# A nanobody against a halobacterial output domain

Target, a Halobacterial output domain-containing protein from Halobacteria: MVGGELQVSEGVVRAVARRTHRDETELPPLYDQIDPGALDSLINGMTDGEVSFAYAGCDITVGSDGSVHVGDRRTVGPGSVPASGD

Starting nanobody (VHH): QVQLVESGGGLVQPGGSLRLSCAASGSTFSITAVGWYRQAPGKQRELVAHILPNGVLVYADSVKGRFTISRDNAKNTVYLQMNSLKPEDTAVYYCNEVPPPYFPPDNTPDNPYASWGQGTQVTVSS

This is the structural model for those sequences.
Amino acid sequence: MVGGELQVSEGVVRAVARRTHRDETELPPLYDQIDPGALDSLINGMTDGEVSFAYAGCDITVGSDGSVHVGDRRTVGPGSVPASGD
Amino acid sequence: QVQLVESGGGLVQPGGSLRLSCAASGSTFSITAVGWYRQAPGKQRELVAHILPNGVLVYADSVKGRFTISRDNAKNTVYLQMNSLKPEDTAVYYCNEVPPPYFPPDNTPDNPYASWGQGTQVTVSS
């Protein structure tokens, strides 16, 4: 935690925990997929674009603005893309 | 040290597709960040897409949903499938490789540890 604000990597873990109704300690380590510090540095240095990866059975998309989207590895369910088409 | 050779560029009509390839020698792609930047005349080189170890994907907003990056570690080759091409995609496309621990920031091509290919021209015009 830097200056009392969450880093993107922490936000990913929390969002997945919330989506899957699991405690954060029950999730696989984020590091197995991407170094949390590397993810934070990549997003903090981006002016445009997005980063995506699979984590804990979910599809994760992180925007350059720090936004986190958690979706299913399949196309159906509550995590489907918005109706506006991206 | 690392030699990167791009191929697959060419002239295509708007709405068309191209597949770029980048083959490397002297590197192990499974542990590096590899991908593509592009540069149009008079503009700065900009990020298109990168693939990091363990399948982490990075895309510029302008190509999301149209371009797909993939990697074949056995062939030491990275691919860029470009669909729904637009005139604004016209540029020289450069393959790029960054060894650990030096992952590039997204849109800054000035990483001193990056290796670059010689580029392949993509032209989208009717």

The site includes a target strand, Glu50 to Phe53, the loop preceding it, and a helical region around Leu42. The binder's CDR2 runs alongside that strand, with Leu57 and Tyr59 forming backbone hydrogen bonds to target Ser52 and Glu50. Binder Lys64, in the framework, makes a salt bridge to target Glu50.

All structures and outcomes here are computational estimates, and none has been measured. Numbering is sequential along each chain, with no antibody scheme. Mutations are always in the binder, and each mutant is compared with the parent, the best design up to that point.

## CDR2 along the target strand

Gly55 to Asn together with Val58 to Asn makes the nanobody a far worse predicted binder, with no reliable docking. In the parent, Gly55 grazes target Ser52 and Val58 rests against target Val51. Losing glycine's backbone freedom could matter, as could putting an amide against a hydrophobic neighbor, but the pair doesn't separate them.

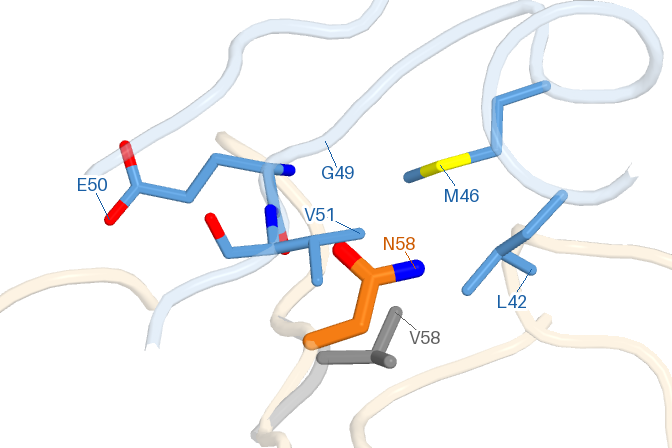
Val58 to Asn overlaid on the parent's pose near target Val51, with the old side chain gray, the new one orange and target residues blue. These views use one predicted model apiece and draw its polar contacts as dashes; the text follows the consensus of the predictions, so the two can differ.

For Val56 to Met, predicted binding goes sharply downward. Valine nestles against target Ile34 and Phe53, while the mutant has no dependable placement. Methionine is also hydrophobic, so its length and flexibility may be the trouble.

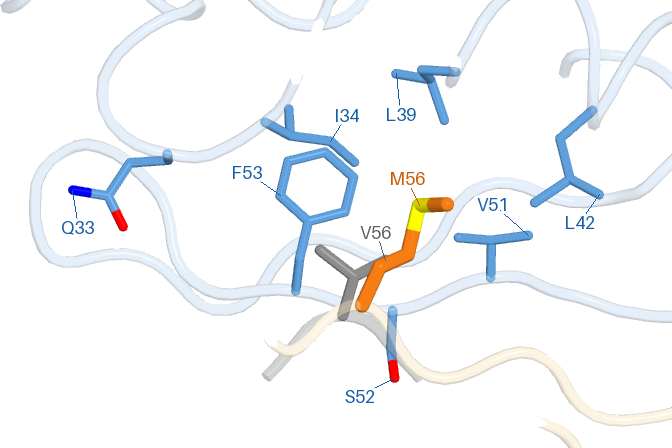
Val56 to Met, with target Ile34 and Phe53.

Per the model, Val56 to Phe probably impairs recognition severely. Again the binder cannot be placed with confidence. The space beside target Ile34 and Phe53 seems to suit compact valine better than an aromatic ring.

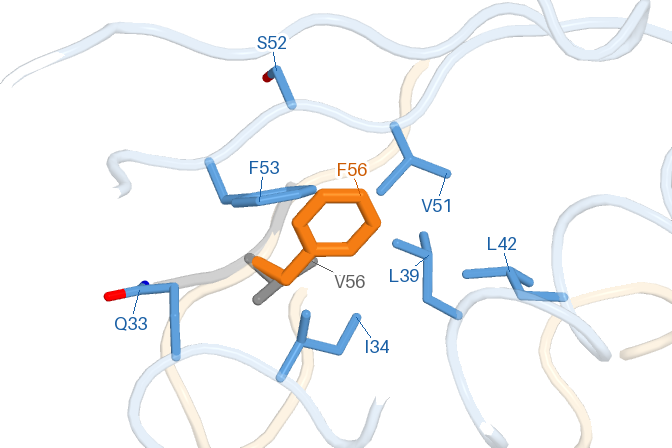
Val56 to Phe overlaid on the parent's pose, with target Ile34 and Phe53.

## CDR1, CDR3 and the surface around target Leu42

Ile31 to Asn plus Pro104 to Thr seems to help predicted binding, and this mutant becomes the parent. CDR1 position 31 has no consistent target contact either way, while CDR3 position 104 goes from brushing target Leu42 to brushing Gly45. The pose shifts, bringing binder Phe103 against target Leu42, and binder Pro105 against target Leu42 and Met46. That new hydrophobic packing plausibly explains the gain, though neither mutation can be credited alone.

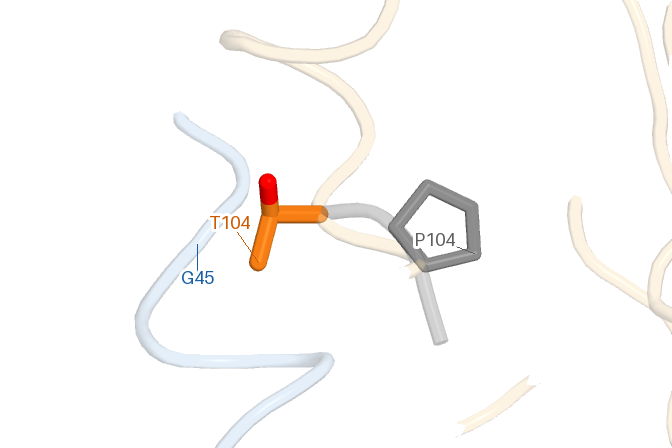
Pro104 to Thr, with target Gly45.

Introducing Leu52 to Ala is expected to lower binding greatly. This CDR2 leucine only skims target Leu42, yet the alanine mutant has no trustworthy pose. So light a contact hardly explains the loss; leucine may also support the binder's own loops.

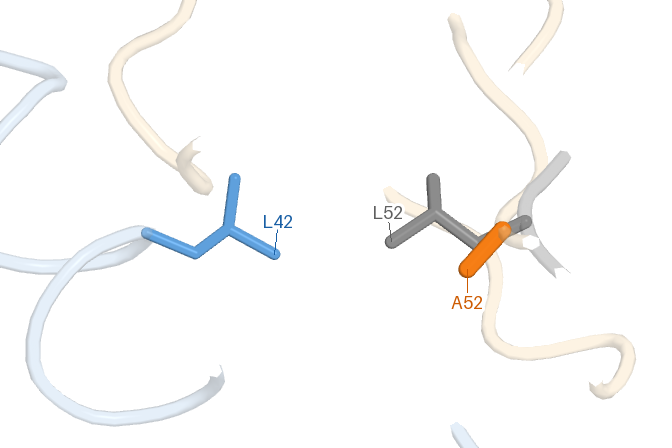
Leu52 to Ala overlaid on the parent's pose, with target Leu42.

Asp106 to Glu makes the modelled binding worse. Aspartate lies along target Gly45, Met46 and Thr47, hydrogen bonding to Thr47 and, through its own backbone, to Gly45. Glutamate keeps only the Thr47 interactions. The charge is unchanged, so the extra methylene probably holds CDR3 away from this loop.

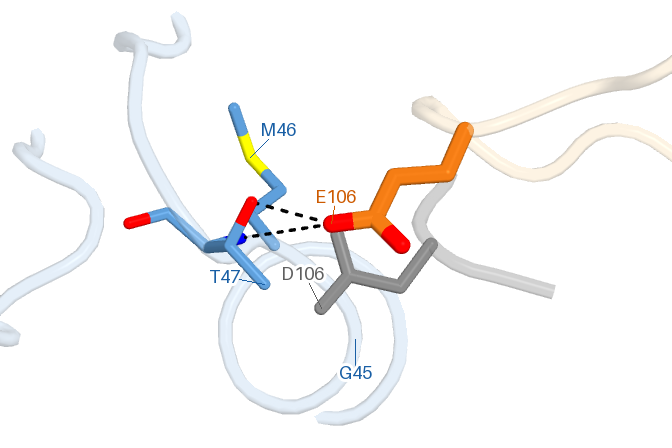
Asp106 to Glu, with target Gly45, Met46 and Thr47.

## The strand pairing and its neighbors

With Val58 to Thr and Tyr59 to Leu, predicted binding heads steeply downward, and no credible complex emerges. In the parent, these residues supply packing against target Val51 and the backbone bond to target Glu50. Threonine adds polarity and leucine removes a ring, and either might unsettle the pairing.

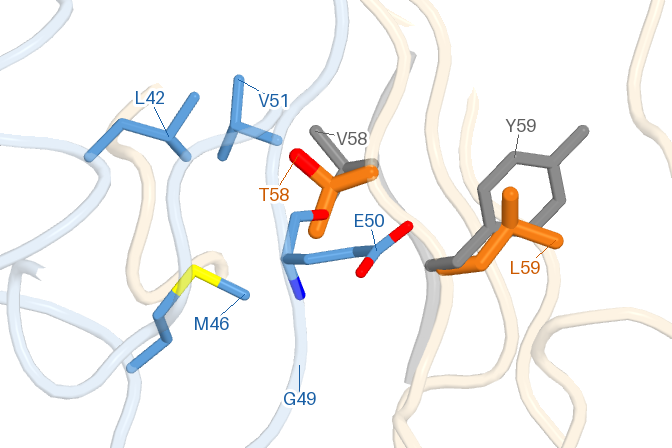
Val58 to Thr and Tyr59 to Leu overlaid on the parent's pose, with target Glu50 and Val51.

The model suggests that Val56 to Asn badly impairs recognition. The parent's valine sits against target Ile34, whereas the mutant's docking is uncertain. Taken with methionine and phenylalanine, this suggests the position needs both a compact shape and a nonpolar surface.

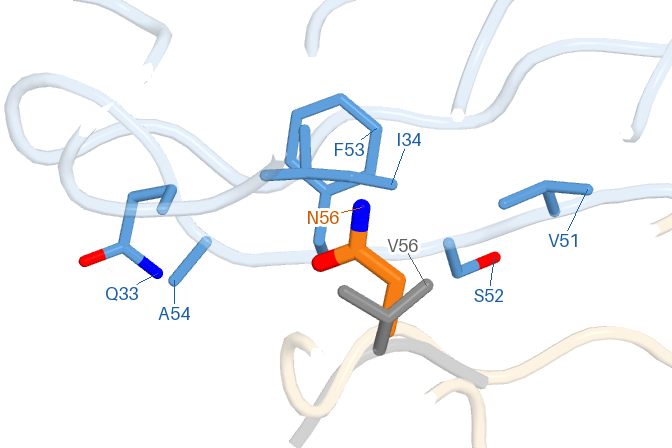
Val56 to Asn overlaid on the parent's pose, with target Ile34 and Phe53.

Leu57 to Gln with Val58 to Pro seems to hurt predicted binding a great deal. The parent's backbone bond to target Ser52 and packing on target Val51 give way to an unresolved pose. Proline lacks a backbone NH and generally disrupts strands, but glutamine may share the blame.

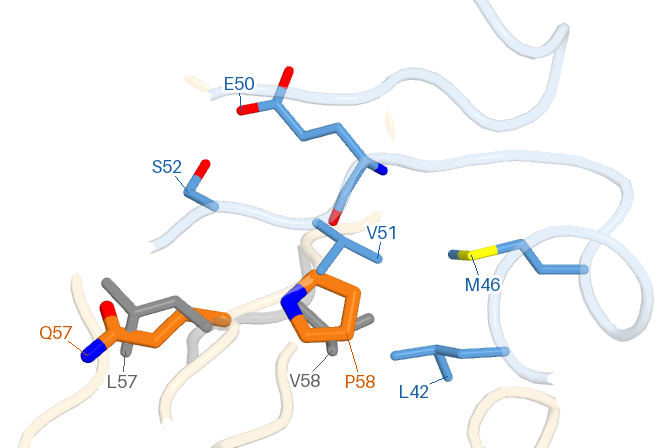
Leu57 to Gln and Val58 to Pro overlaid on the parent's pose, with target Val51 and Ser52.

Introducing Leu57 to Asp alone should, by the prediction, lower binding drastically. Leucine bonds to target Ser52 through its backbone, which aspartate could do in principle, yet no convincing pose appears. Aspartate's low strand propensity, or its charge near an acidic target, may be responsible.

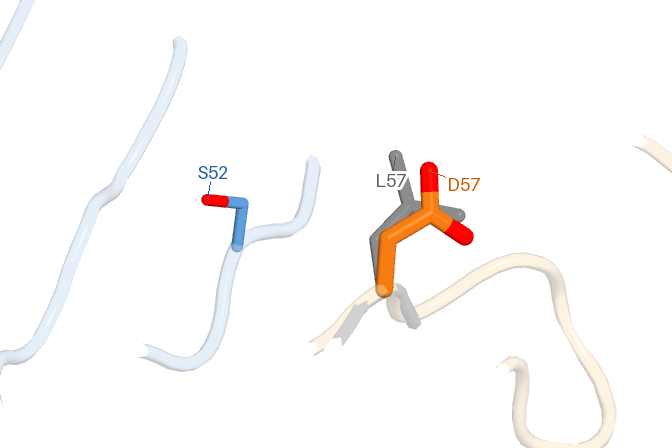
Leu57 to Asp overlaid on the parent's pose, with target Ser52.

## The flanks of the site

Asn54 to Arg gives a better predicted binder and is carried forward. In this parent, the CDR2 asparagine only brushes target Asp32 and Gln33. Arginine hydrogen bonds to the backbone of both, lies against Gln33, and also bonds to Gln33 through its own backbone. The gain probably comes from this closer engagement, as no salt bridge to Asp32 appears.

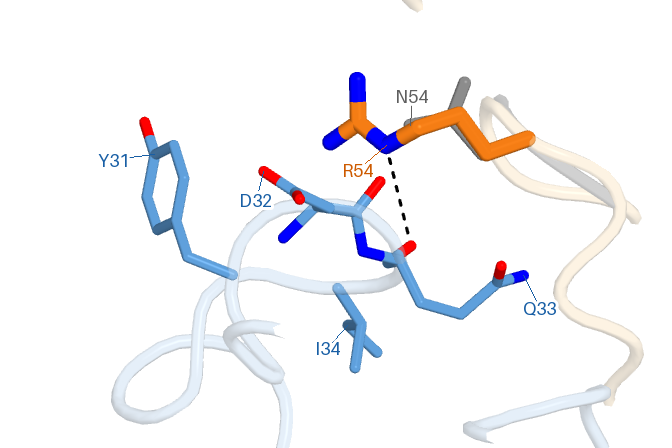
Asn54 to Arg, with target Asp32 and Gln33.

For Leu57 to Arg combined with Pro105 to Lys, the computed direction is downward. Position 57 keeps its backbone bond to target Ser52, but lysine merely grazes target Gly45 where proline covered target Leu42 and Met46. Binder Asp106 also loses its packing against target Gly45 and Met46, while binder Asn107 gains a hydrogen bond to the target Asp48 backbone. Lost CDR3 packing is a reasonable explanation, although the arginine could contribute.

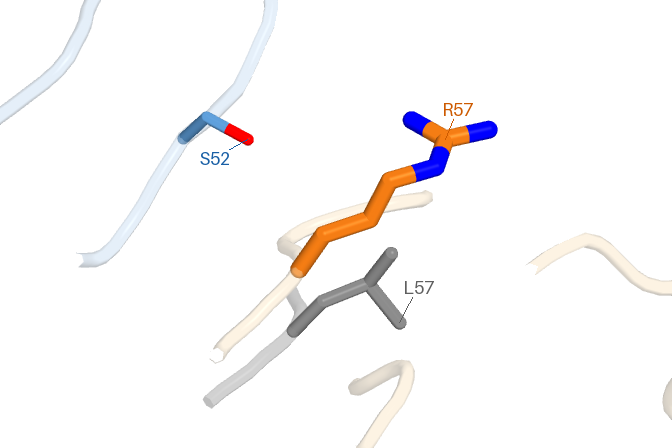
Leu57 to Arg, with target Ser52.

According to the model, Pro100 to Val probably enhances recognition, so it joins the parent. Proline has no regular target contact, while valine lightly touches target Ala38, and binder Thr104 now settles against target Gly45. With so little direct contact, the benefit may come from how CDR3 sits once the proline ring is gone.

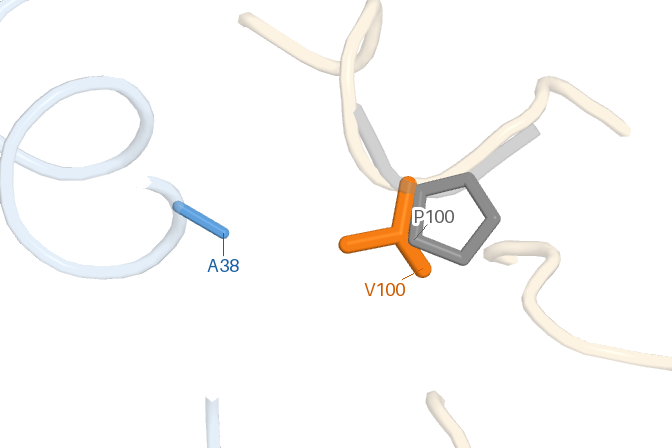
Pro100 to Val near target Ala38, with the old binder overlaid on the new pose.

## Side chains across CDR2 and CDR3

Leu57 to Ile appears to hurt computed binding. Both residues make the same backbone bond to target Ser52, so the contacts don't explain the difference. Isoleucine generally suits strands, so strand propensity alone cannot account for the preference here.

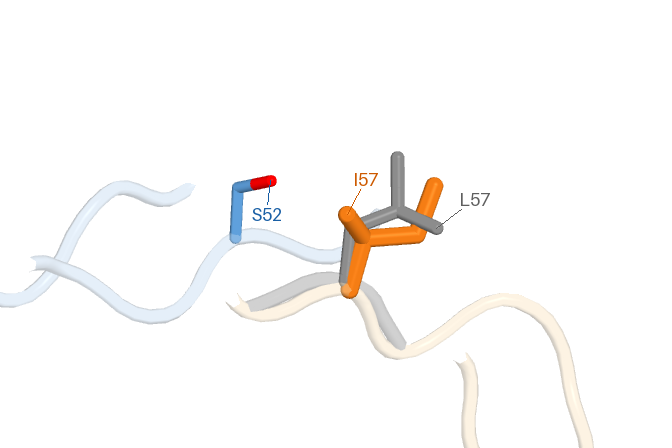
Leu57 to Ile, with target Ser52.

Introducing Arg54 to Lys is expected to leave binding about the same, and the parent keeps arginine. Lysine still bonds to the target Asp32 backbone and lies against target Gln33. The hydrogen bonds to Gln33 disappear, as does binder Thr104's packing on target Gly45, so these look individually dispensable here.

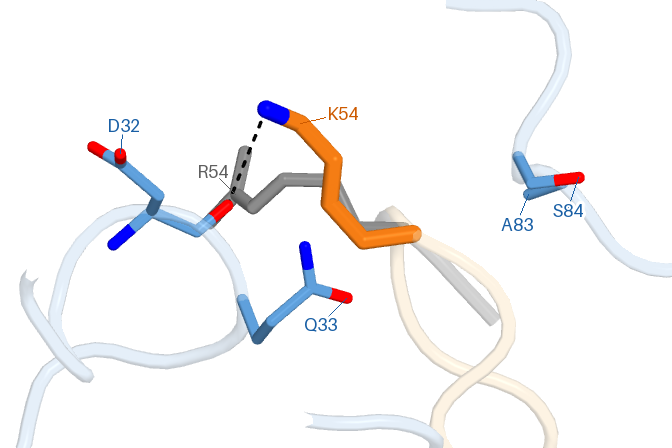
Arg54 to Lys, with target Asp32 and Gln33.

Phe103 to Met makes for a worse binder in the prediction. Methionine still meets target Leu42, but binder Thr104 loses its packing on target Gly45, and binder Asp106 loses its backbone bond to Gly45 and its contact with target Met46. Binder Asp61 gains a bond to the target Gly49 backbone, which apparently doesn't compensate. The rigid ring may help position the rest of CDR3.

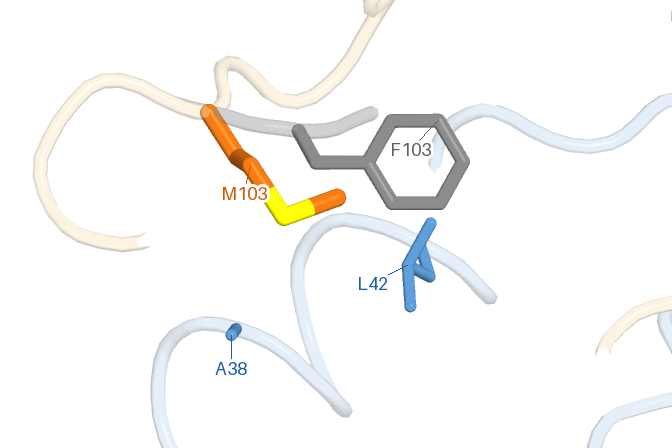
Phe103 to Met near target Ala38 and Leu42, with the old binder overlaid on the new pose.

For Arg54 back to Asn, predicted binding shows no real movement, and arginine stays. Asparagine now bonds to the backbone of target Asp32 and Gln33 and rests against Gln33, missing only the bond from its own backbone. Arginine's earlier advantage therefore seems to depend on context, since this parent also carries Val100.

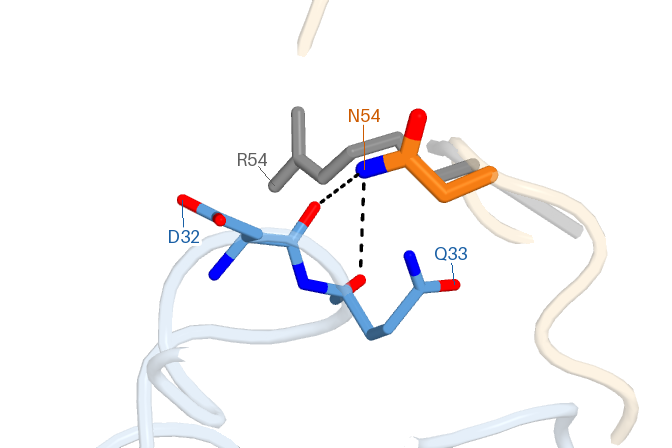
Arg54 to Asn, with target Asp32 and Gln33.

## The whole interface

The best design carries Ile31 to Asn, Asn54 to Arg, Pro100 to Val and Pro104 to Thr. It is predicted to bind far better than the starting nanobody, with a confidently modelled interface.

Final sequence: QVQLVESGGGLVQPGGSLRLSCAASGSTFSNTAVGWYRQAPGKQRELVAHILPRGVLVYADSVKGRFTISRDNAKNTVYLQMNSLKPEDTAVYYCNEVPVPYFTPDNTPDNPYASWGQGTQVTVSS

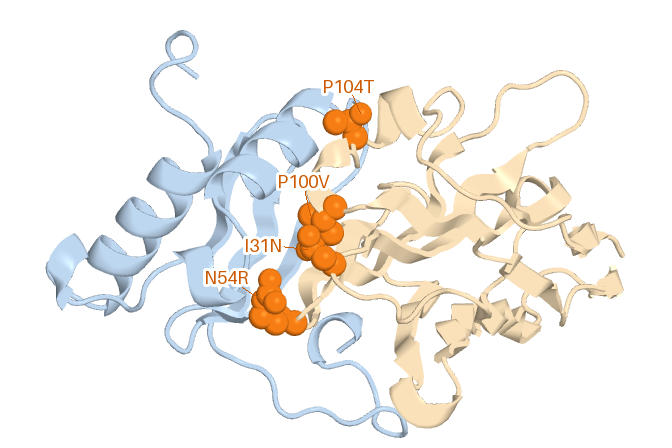
The final complex, with the target pale blue, the binder pale orange and side chains that differ from the start as orange spheres.

The predictions favor an intact CDR2 pairing with the target strand. That means compact, nonpolar Val56 against target Ile34 and Phe53, leucine at 57, and supporting Leu52. Val58 and Tyr59 look worth keeping, though they were changed only in double mutants. Framework Asp61 and Lys64 meet target Asp48 to Glu50 but were never varied. Binder position 54 accepts Arg, Lys or Asn in the final background, all able to donate a hydrogen bond to the target Asp32 backbone.

In CDR3, the predictions favor aromatic Phe103 on target Leu42, Pro105 over target Leu42 and Met46, and short Asp106 along target Gly45 to Thr47, with Val100 and Thr104 alongside. They argue against larger or polar residues at binder position 56, aspartate or isoleucine at 57, shrinking Leu52, and longer or more flexible replacements that loosen CDR3's fit.